The binder covers a largely helical face of a Parabacteroides type II toxin-antitoxin system RelE/ParE family toxin, where aromatic and aliphatic side chains lie among lysines and acidic groups. The binder is a nanobody, numbered sequentially rather than by an antibody scheme. All structures and binding outcomes here are predicted, not measured.

Target: MTIKWSKSAKKDLDNIYDFYSNHSEMLATKIYNSLIDDADRLLQFPFMAPKELLLTDEAKEYRSLISNKHYKIIYYVKRNTIRIAAVWDCRQNTKRLKKLFNH

Starting nanobody: EVQLLESGGGLVQPGGSLRLSCAASGFTFRTSAMSWVRQAPGKGPEWVSGITGRIDNEYYADSVKGRFTISRDNSKNTLYLQMNSLRAEDTAVYYCAKALRPRSVENIDYRGQGTLVTVSS

Backbone model:
């Protein structure tokens, strides 16, 4: 079982880092590493997070893992690979989430 | 003690290729952001490329995008820069750097002594 971060998800991590680094580089580093640590738990428990009901897709079954209180690590499992599709701030409008993944 | 040792520089013709290496020690390499910075004679430092720790997200300056490839080998604590399609404006001393952010010169904790790359006919 391996983890692959999509280009979009890597950009989400960068944006989150940049947001906190304006306040504290130490805090930004802590949150960045914590998001990755939480995602790494999926290697042992790929289906630990519930299905993301707002992201119905005929080809993919998205799941969302809560991290750092405010973030969803949105992923699916394909063959032997955990694919991280996005890191989403759960306080954002849910229509925006659907738009990122197709309506 | 953080140590960074660059190698692989030299003289090469335009259109040629070089691979730079940086041997790192004295810190947890796998989790650290790393970058390449270059300094041409009489100019300030220019960020070239960076790579995050852990997930190895790669970043490139527009001037090198598509020509240079950053990579790392965590088993050897070594950072690499594959430089293809070299141009005269790539002539500089290239520094390996341990950075807080992979995309900025402003947050470099440490850098090596550098390796000279000369691109000339």
């Amino acid at each position: 079982m391996t983890i692959k971060w999509s280009k979009s998800a890597k950009k989400d991590l960068d944006n989150i880092y940049d947001f906190y680094s304006n306040h504290s580089e130490m805090l930004a580093t802590k949150i960045y590493n914590s998001l990755i640590d939480d995602a790494d738990r999926l290697l042992q428990f790929p289906f630990m997070a519930p299905k993301e009901l707002l992201l119905t897709d005929e080809a993919k079954e998205y799941r969302s893992l809560i991290s750092n209180k405010h973030y969803k690590i949105i992923y699916y499992v394909k063959r032997n690979t955990i694919r991280i599709a996005a890191v989403w701030d759960c306080r954002q409008n849910t229509k925006r989430l659907k738009k990122l993944f197709n309506h | 003690e953080v140590q960074l040792l660059e190698s692989g520089g030299g003289l090469v013709q335009p259109g040629g290729s070089l691979r730079l290496s940086c041997a790192a020690s004295g810190f947890t390499f796998r989790t650290s952001a790393m970058s390449w910075v270059r300094q041409a004679p009489g100019k300030g430092p220019e960020w070239v490329s960076g790579i995050t720790g852990r997930i190895d997200n790669e970043y490139y300056a527009d001037s090198v995008k598509g020509r240079f490839t950053i990579s790392r080998d965590n088993s050897k604590n070594t950072l690499y820069l594959q430089m293809n399609s070299l141009r005269a404006e790539d002539t500089a001393v290239y520094y390996c750097a341990k950075a807080l952010r992979p995309r900025s010169v402003e947050n470099i904790d440490y850098r090596g002594q550098g390796t000279l790359v000369t691109v000339s006919s």

The starting design reaches this face through CDR2 and CDR3. Each variant is made from the incumbent, the best design so far, and compared with it.

## Variant 1: positions 55 and 57

Swapping CDR2's Ile55 to Met and Asn57 to Gly is predicted to be harmful. In the incumbent, Ile55 rests against target Trp5 and Ile36, while Asn57 touches target Lys10 and hydrogen-bonds to Asp14. No reliable pose emerges, and neither swap can be blamed alone.

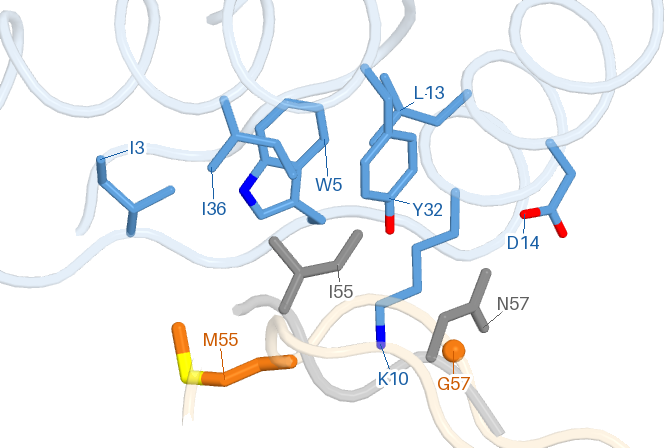
Ile55 to Met and Asn57 to Gly overlaid on the earlier pose, with old side chains gray, new ones orange, and target residues including Trp5, Asp14 and Ile36 blue. In every panel, a dashed line is a polar contact in that particular model; the text follows the consensus of the predictions, so the two can differ.

## Variant 2: position 104

Ser104 to Arg, in CDR3, is predicted to be harmless. Serine has no consistent partner, and arginine only grazes target Asn22. The incumbent stays.

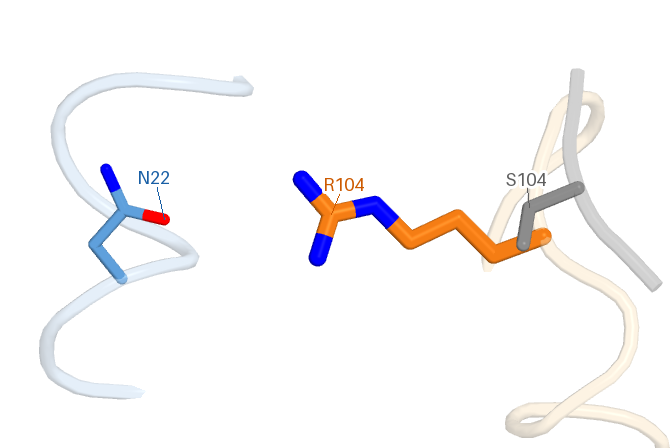
Ser104 to Arg beside target Asn22.

## Variant 3: positions 55 and 107

With Ile55 to Thr and CDR3's Asn107 to Gln, the modelled interaction gets weaker. Threonine offers target Trp5 and Ile36 less nonpolar surface, and the longer glutamine may disturb Asn107's hydrogen bond to target Glu25. The uncertain pose confirms neither explanation.

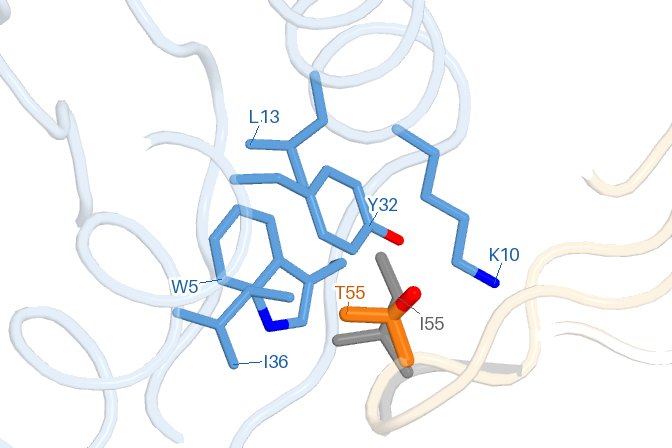
Ile55 to Thr overlaid on the earlier pose, near target Trp5 and Ile36.

## Variant 4: position 57

Asn57 to Trp makes the nanobody less likely to bind, by the model. A bulky indole replaces the amide that bonds to target Asp14, and the binder can no longer be placed with confidence.

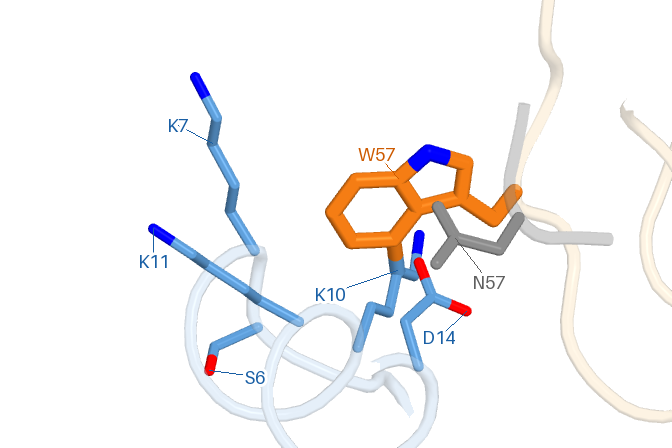
Asn57 to Trp near target Lys10, Lys11 and Asp14.

## Variant 5: positions 57, 59 and 104

Combining Asn57 to Trp, CDR2's Tyr59 to Lys and Ser104 to Arg leaves the modelled interaction about unchanged. In a shifted pose, Trp57 lies against target Lys10 and Asp14, and Lys59 replaces tyrosine's hydrogen bond to Asp14 with a salt bridge. Arg104 finds no lasting partner, and Asn107 releases target Glu25. The two added swaps apparently offset the tryptophan's cost, but nothing is kept.

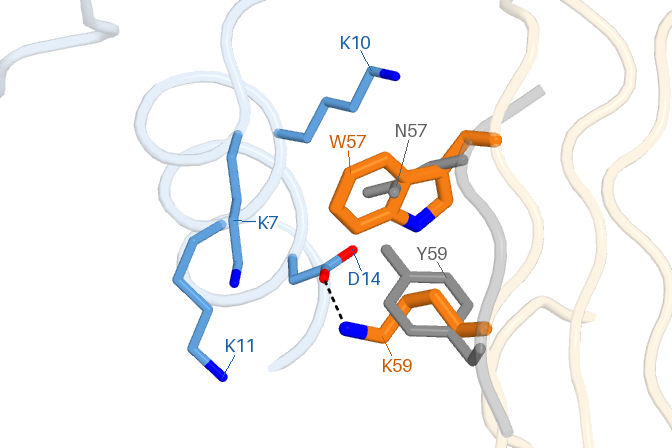
Asn57 to Trp and Tyr59 to Lys near target Lys10 and Asp14.

## Variant 6: positions 53 and 107

A variant carrying CDR2's Gly53 to Tyr and Asn107 to Arg is predicted to bind worse. Gly53 just brushes target Tyr32, and Asn107 bonds to target Glu25. Either larger replacement might crowd its site, though no dependable pose shows this.

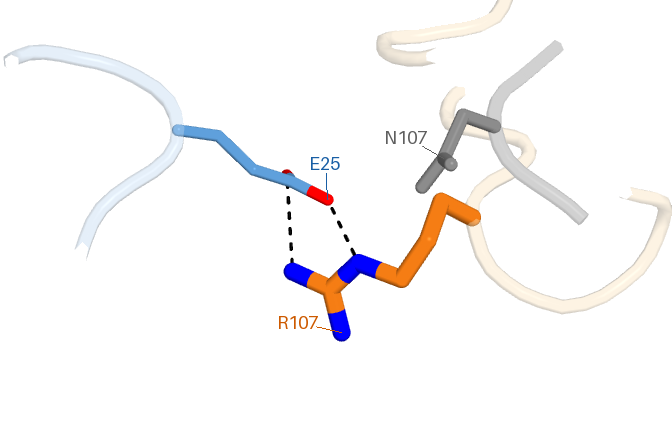
Asn107 to Arg near target Glu25.

## Variant 7: positions 53 and 54

Gly53 to Arg with Arg54 to Ala is predicted to be harmful. Arg54 forms salt bridges with target Asp37 and Asp40, lies along Ile36 and hydrogen-bonds to the Asn33 backbone. The variant has no clear pose, suggesting that a neighboring arginine cannot take over.

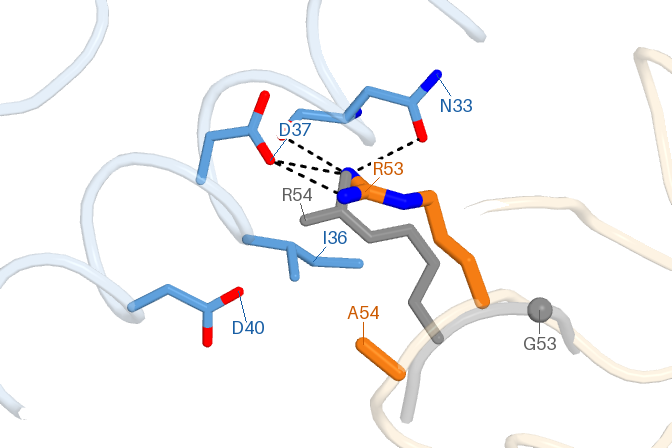
Arg54 to Ala and Gly53 to Arg near target Asp37 and Asp40.

## Variant 8: position 54

The modelled interaction weakens with Arg54 to His alone, and the pose becomes uncertain. Shorter and mostly uncharged, histidine probably cannot bridge target Asp37 and Asp40.

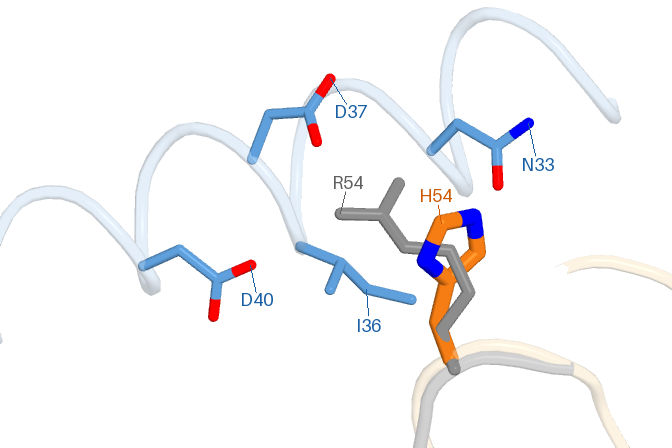
Arg54 to His overlaid on the earlier pose, near target Asp37 and Asp40.

## Variant 9: positions 31, 59 and 104

With CDR1's Thr31 to Leu, Tyr59 to Lys and Ser104 to Arg, the nanobody is predicted to bind better. The pose shifts, and Lys59 pairs with target Asp14. Arg104 now lies against target Tyr17, hydrogen-bonds to Ser21 and forms salt bridges with Asp18 and Glu25, which binder Arg103 and Asn107 relinquish.

Positive charge plausibly suits this acidic stretch. Yet variant 5 carries both charges without a net gain, and position 31 makes no stable contact before or after, so no single swap earns the credit. All three enter the new incumbent.

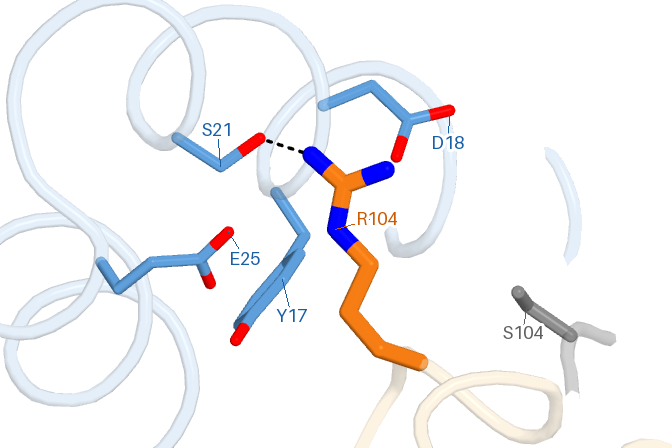
Ser104 to Arg near target Tyr17, Asp18, Ser21 and Glu25, with the old binder overlaid on the new pose.

## Variant 10: position 52

Thr52 to Met, in CDR2, is predicted to be helpful and is kept. Threonine, originally hydrogen-bonded to target Tyr32, has no regular partner in the incumbent. Methionine's flexible, nonpolar chain reaches both target Tyr17 and Tyr32. As the pose adjusts, binder Ala33 and Leu100 also meet Tyr17, although Ile55 loses some packing.

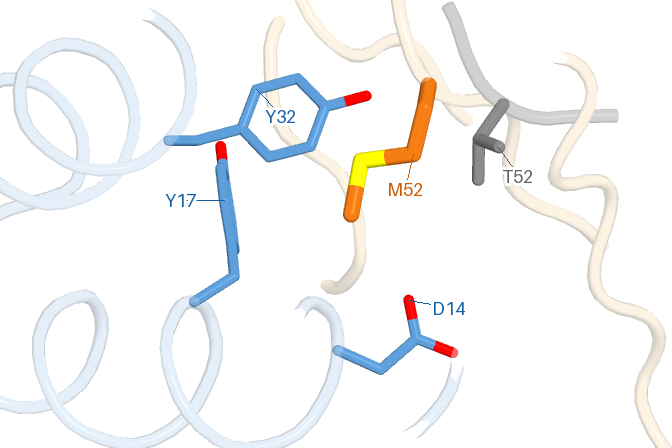
Thr52 to Met near target Tyr17 and Tyr32.

## Variant 11: position 54

After Arg54 to Thr, the design is far less likely to bind, by the model. Threonine has neither the reach nor the charge to pair with target Asp37 and Asp40, which may explain why no convincing pose remains.

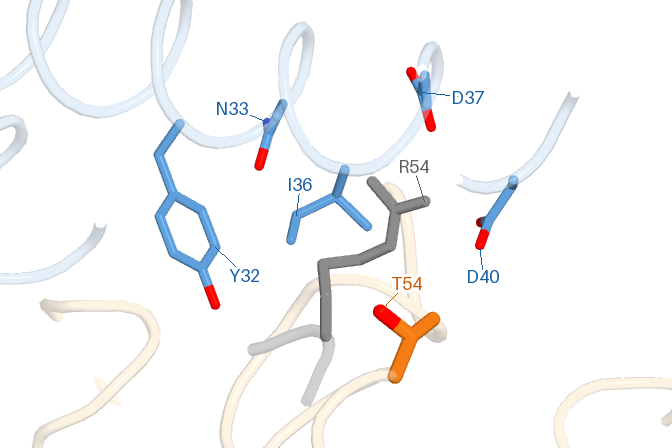
Arg54 to Thr near target Asn33, Asp37 and Asp40.

## Variant 12: position 53

Gly53 to Glu weakens the modelled interaction. Both residues only skim target Tyr32, but the binder moves, drawing Ala33 and Leu100 off target Tyr17 and breaking Leu31's backbone hydrogen bond to target Asn33. These losses seem to outweigh new contacts with target Ile36 and Glu25.

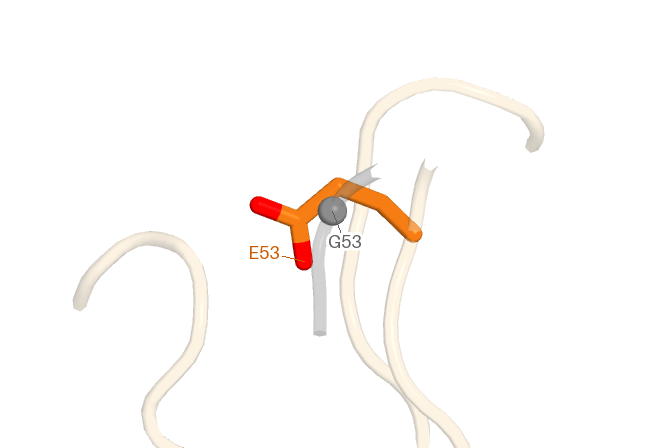
Gly53 to Glu, with no target residue close enough to draw.

## Variant 13: positions 31 and 101

Together, Leu31 to Phe and CDR3's Arg101 to Ser are predicted to be harmful. Phenylalanine loses leucine's packing and backbone bond with target Asn33, while serine removes a positive charge near target Asp18. Binder Ala33 and Leu100 also stop packing against target Tyr17. Either swap could be responsible.

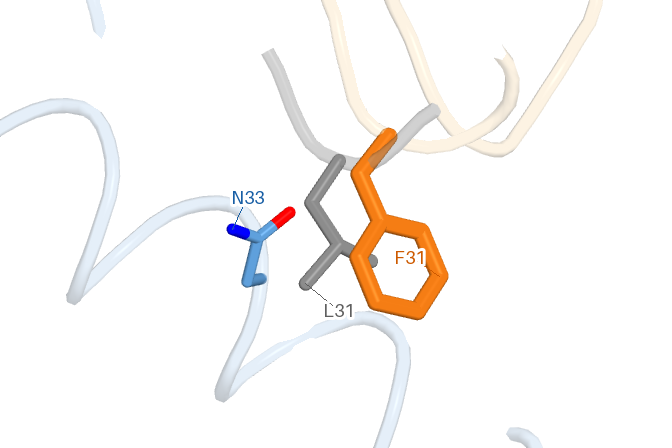
Leu31 to Phe near target Asn33.

## Variant 14: positions 55 and 103

With Ile55 to Asp and CDR3's Arg103 to His, the nanobody is predicted to bind far worse. Ile55 leans on target Trp5, whereas Arg103 scarcely reaches target Asp18. A carboxylate against nonpolar surface is a plausible cause, but the swaps come together and the pose is unresolved.

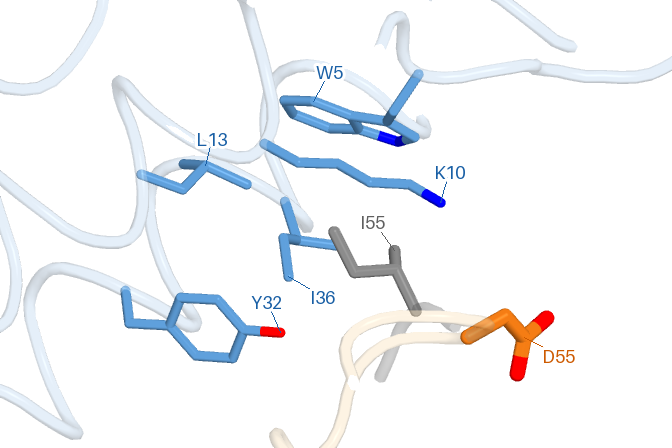
Ile55 to Asp overlaid on the earlier pose, near target Trp5, Leu13 and Ile36.

## Variant 15: position 57

Asn57 to Trp, made on the present incumbent, strengthens the modelled interaction and is kept. Like asparagine, tryptophan touches target Lys10 and can hydrogen-bond to Asp14, but its broad ring also packs against Lys11 and Asp14. Binder Arg101 gains a salt bridge to that aspartate. The same swap is predicted to be harmful in variant 4, so the intervening swaps presumably position the loop to accommodate it.

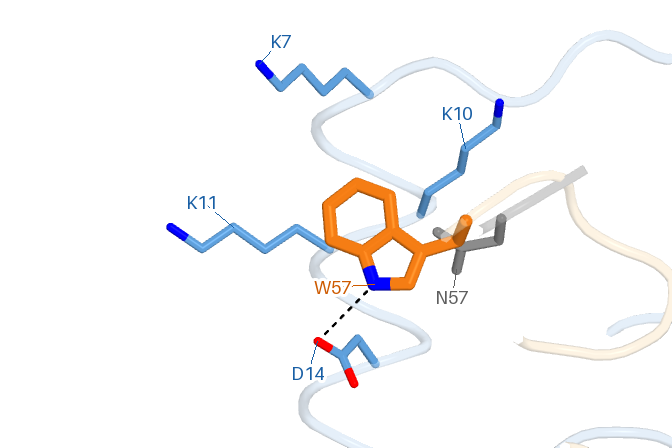
Asn57 to Trp near target Lys7, Lys10, Lys11 and Asp14.

## Variant 16: positions 53 and 99

Gly53 to Met with CDR3's Ala99 to Gly makes binding more likely, by the model. Met53 retains a backbone hydrogen bond to target Tyr32 and adds packing against Thr29 and Tyr32. Gly99 largely gives up alanine's contact with target Glu25. The new packing may explain the gain, but neither swap is tested alone. Both are kept.

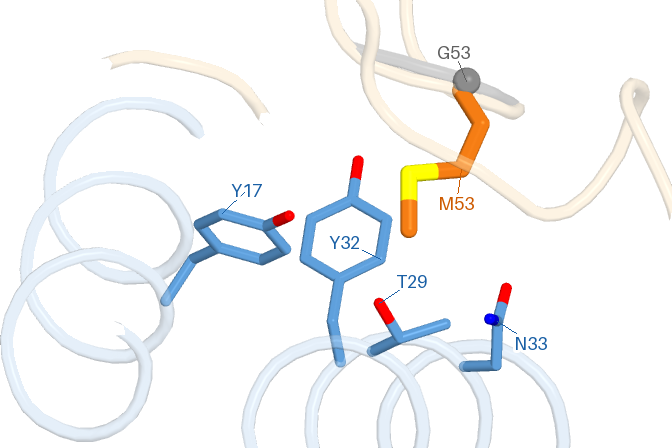
Gly53 to Met near target Thr29 and Tyr32.

## What the target favors

Variant 16 is the best design overall and is predicted to bind far better than the start. It carries Thr31 to Leu, Thr52 to Met, Gly53 to Met, Asn57 to Trp, Tyr59 to Lys, Ala99 to Gly and Ser104 to Arg.

Final nanobody: EVQLLESGGGLVQPGGSLRLSCAASGFTFRLSAMSWVRQAPGKGPEWVSGIMMRIDWEKYADSVKGRFTISRDNSKNTLYLQMNSLRAEDTAVYYCAKGLRPRRVENIDYRGQGTLVTVSS

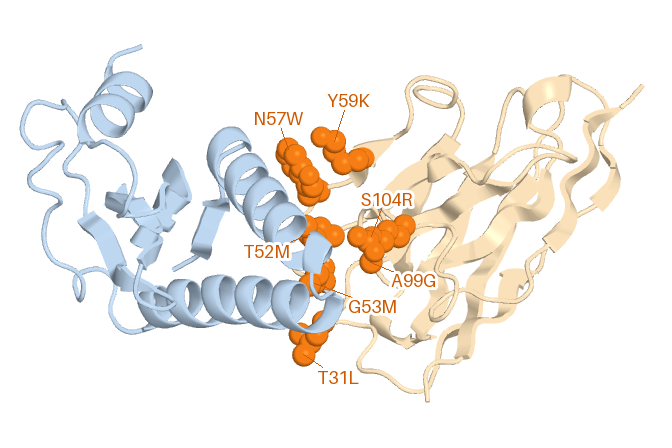
The final complex, with the target pale blue, the binder pale orange and changed side chains as orange spheres.

The predictions favor an interface carried mainly by CDR2. Binder Arg54 supplies a long, positive side chain for target Asp37 and Asp40, while Lys59 and Arg101 pair with target Asp14, and Arg101 also with Asp18. Arg104's salt bridges do not persist in the final model. Between these acidic patches, nonpolar side chains are favored: Met52 and Met53 against target Tyr32, Met52, Ala33 and Leu100 against target Tyr17, and Ile55 against target Trp5 and Ile36. Leu31 covers target Asn33, and Trp57 suits target Lys10 and Lys11, though its benefit depends on the other swaps.

The predictions argue most strongly against replacing Arg54. They also disfavor glutamate at 53 and, on the less certain evidence of paired swaps, tyrosine or arginine at 53 and methionine or polar residues at 55.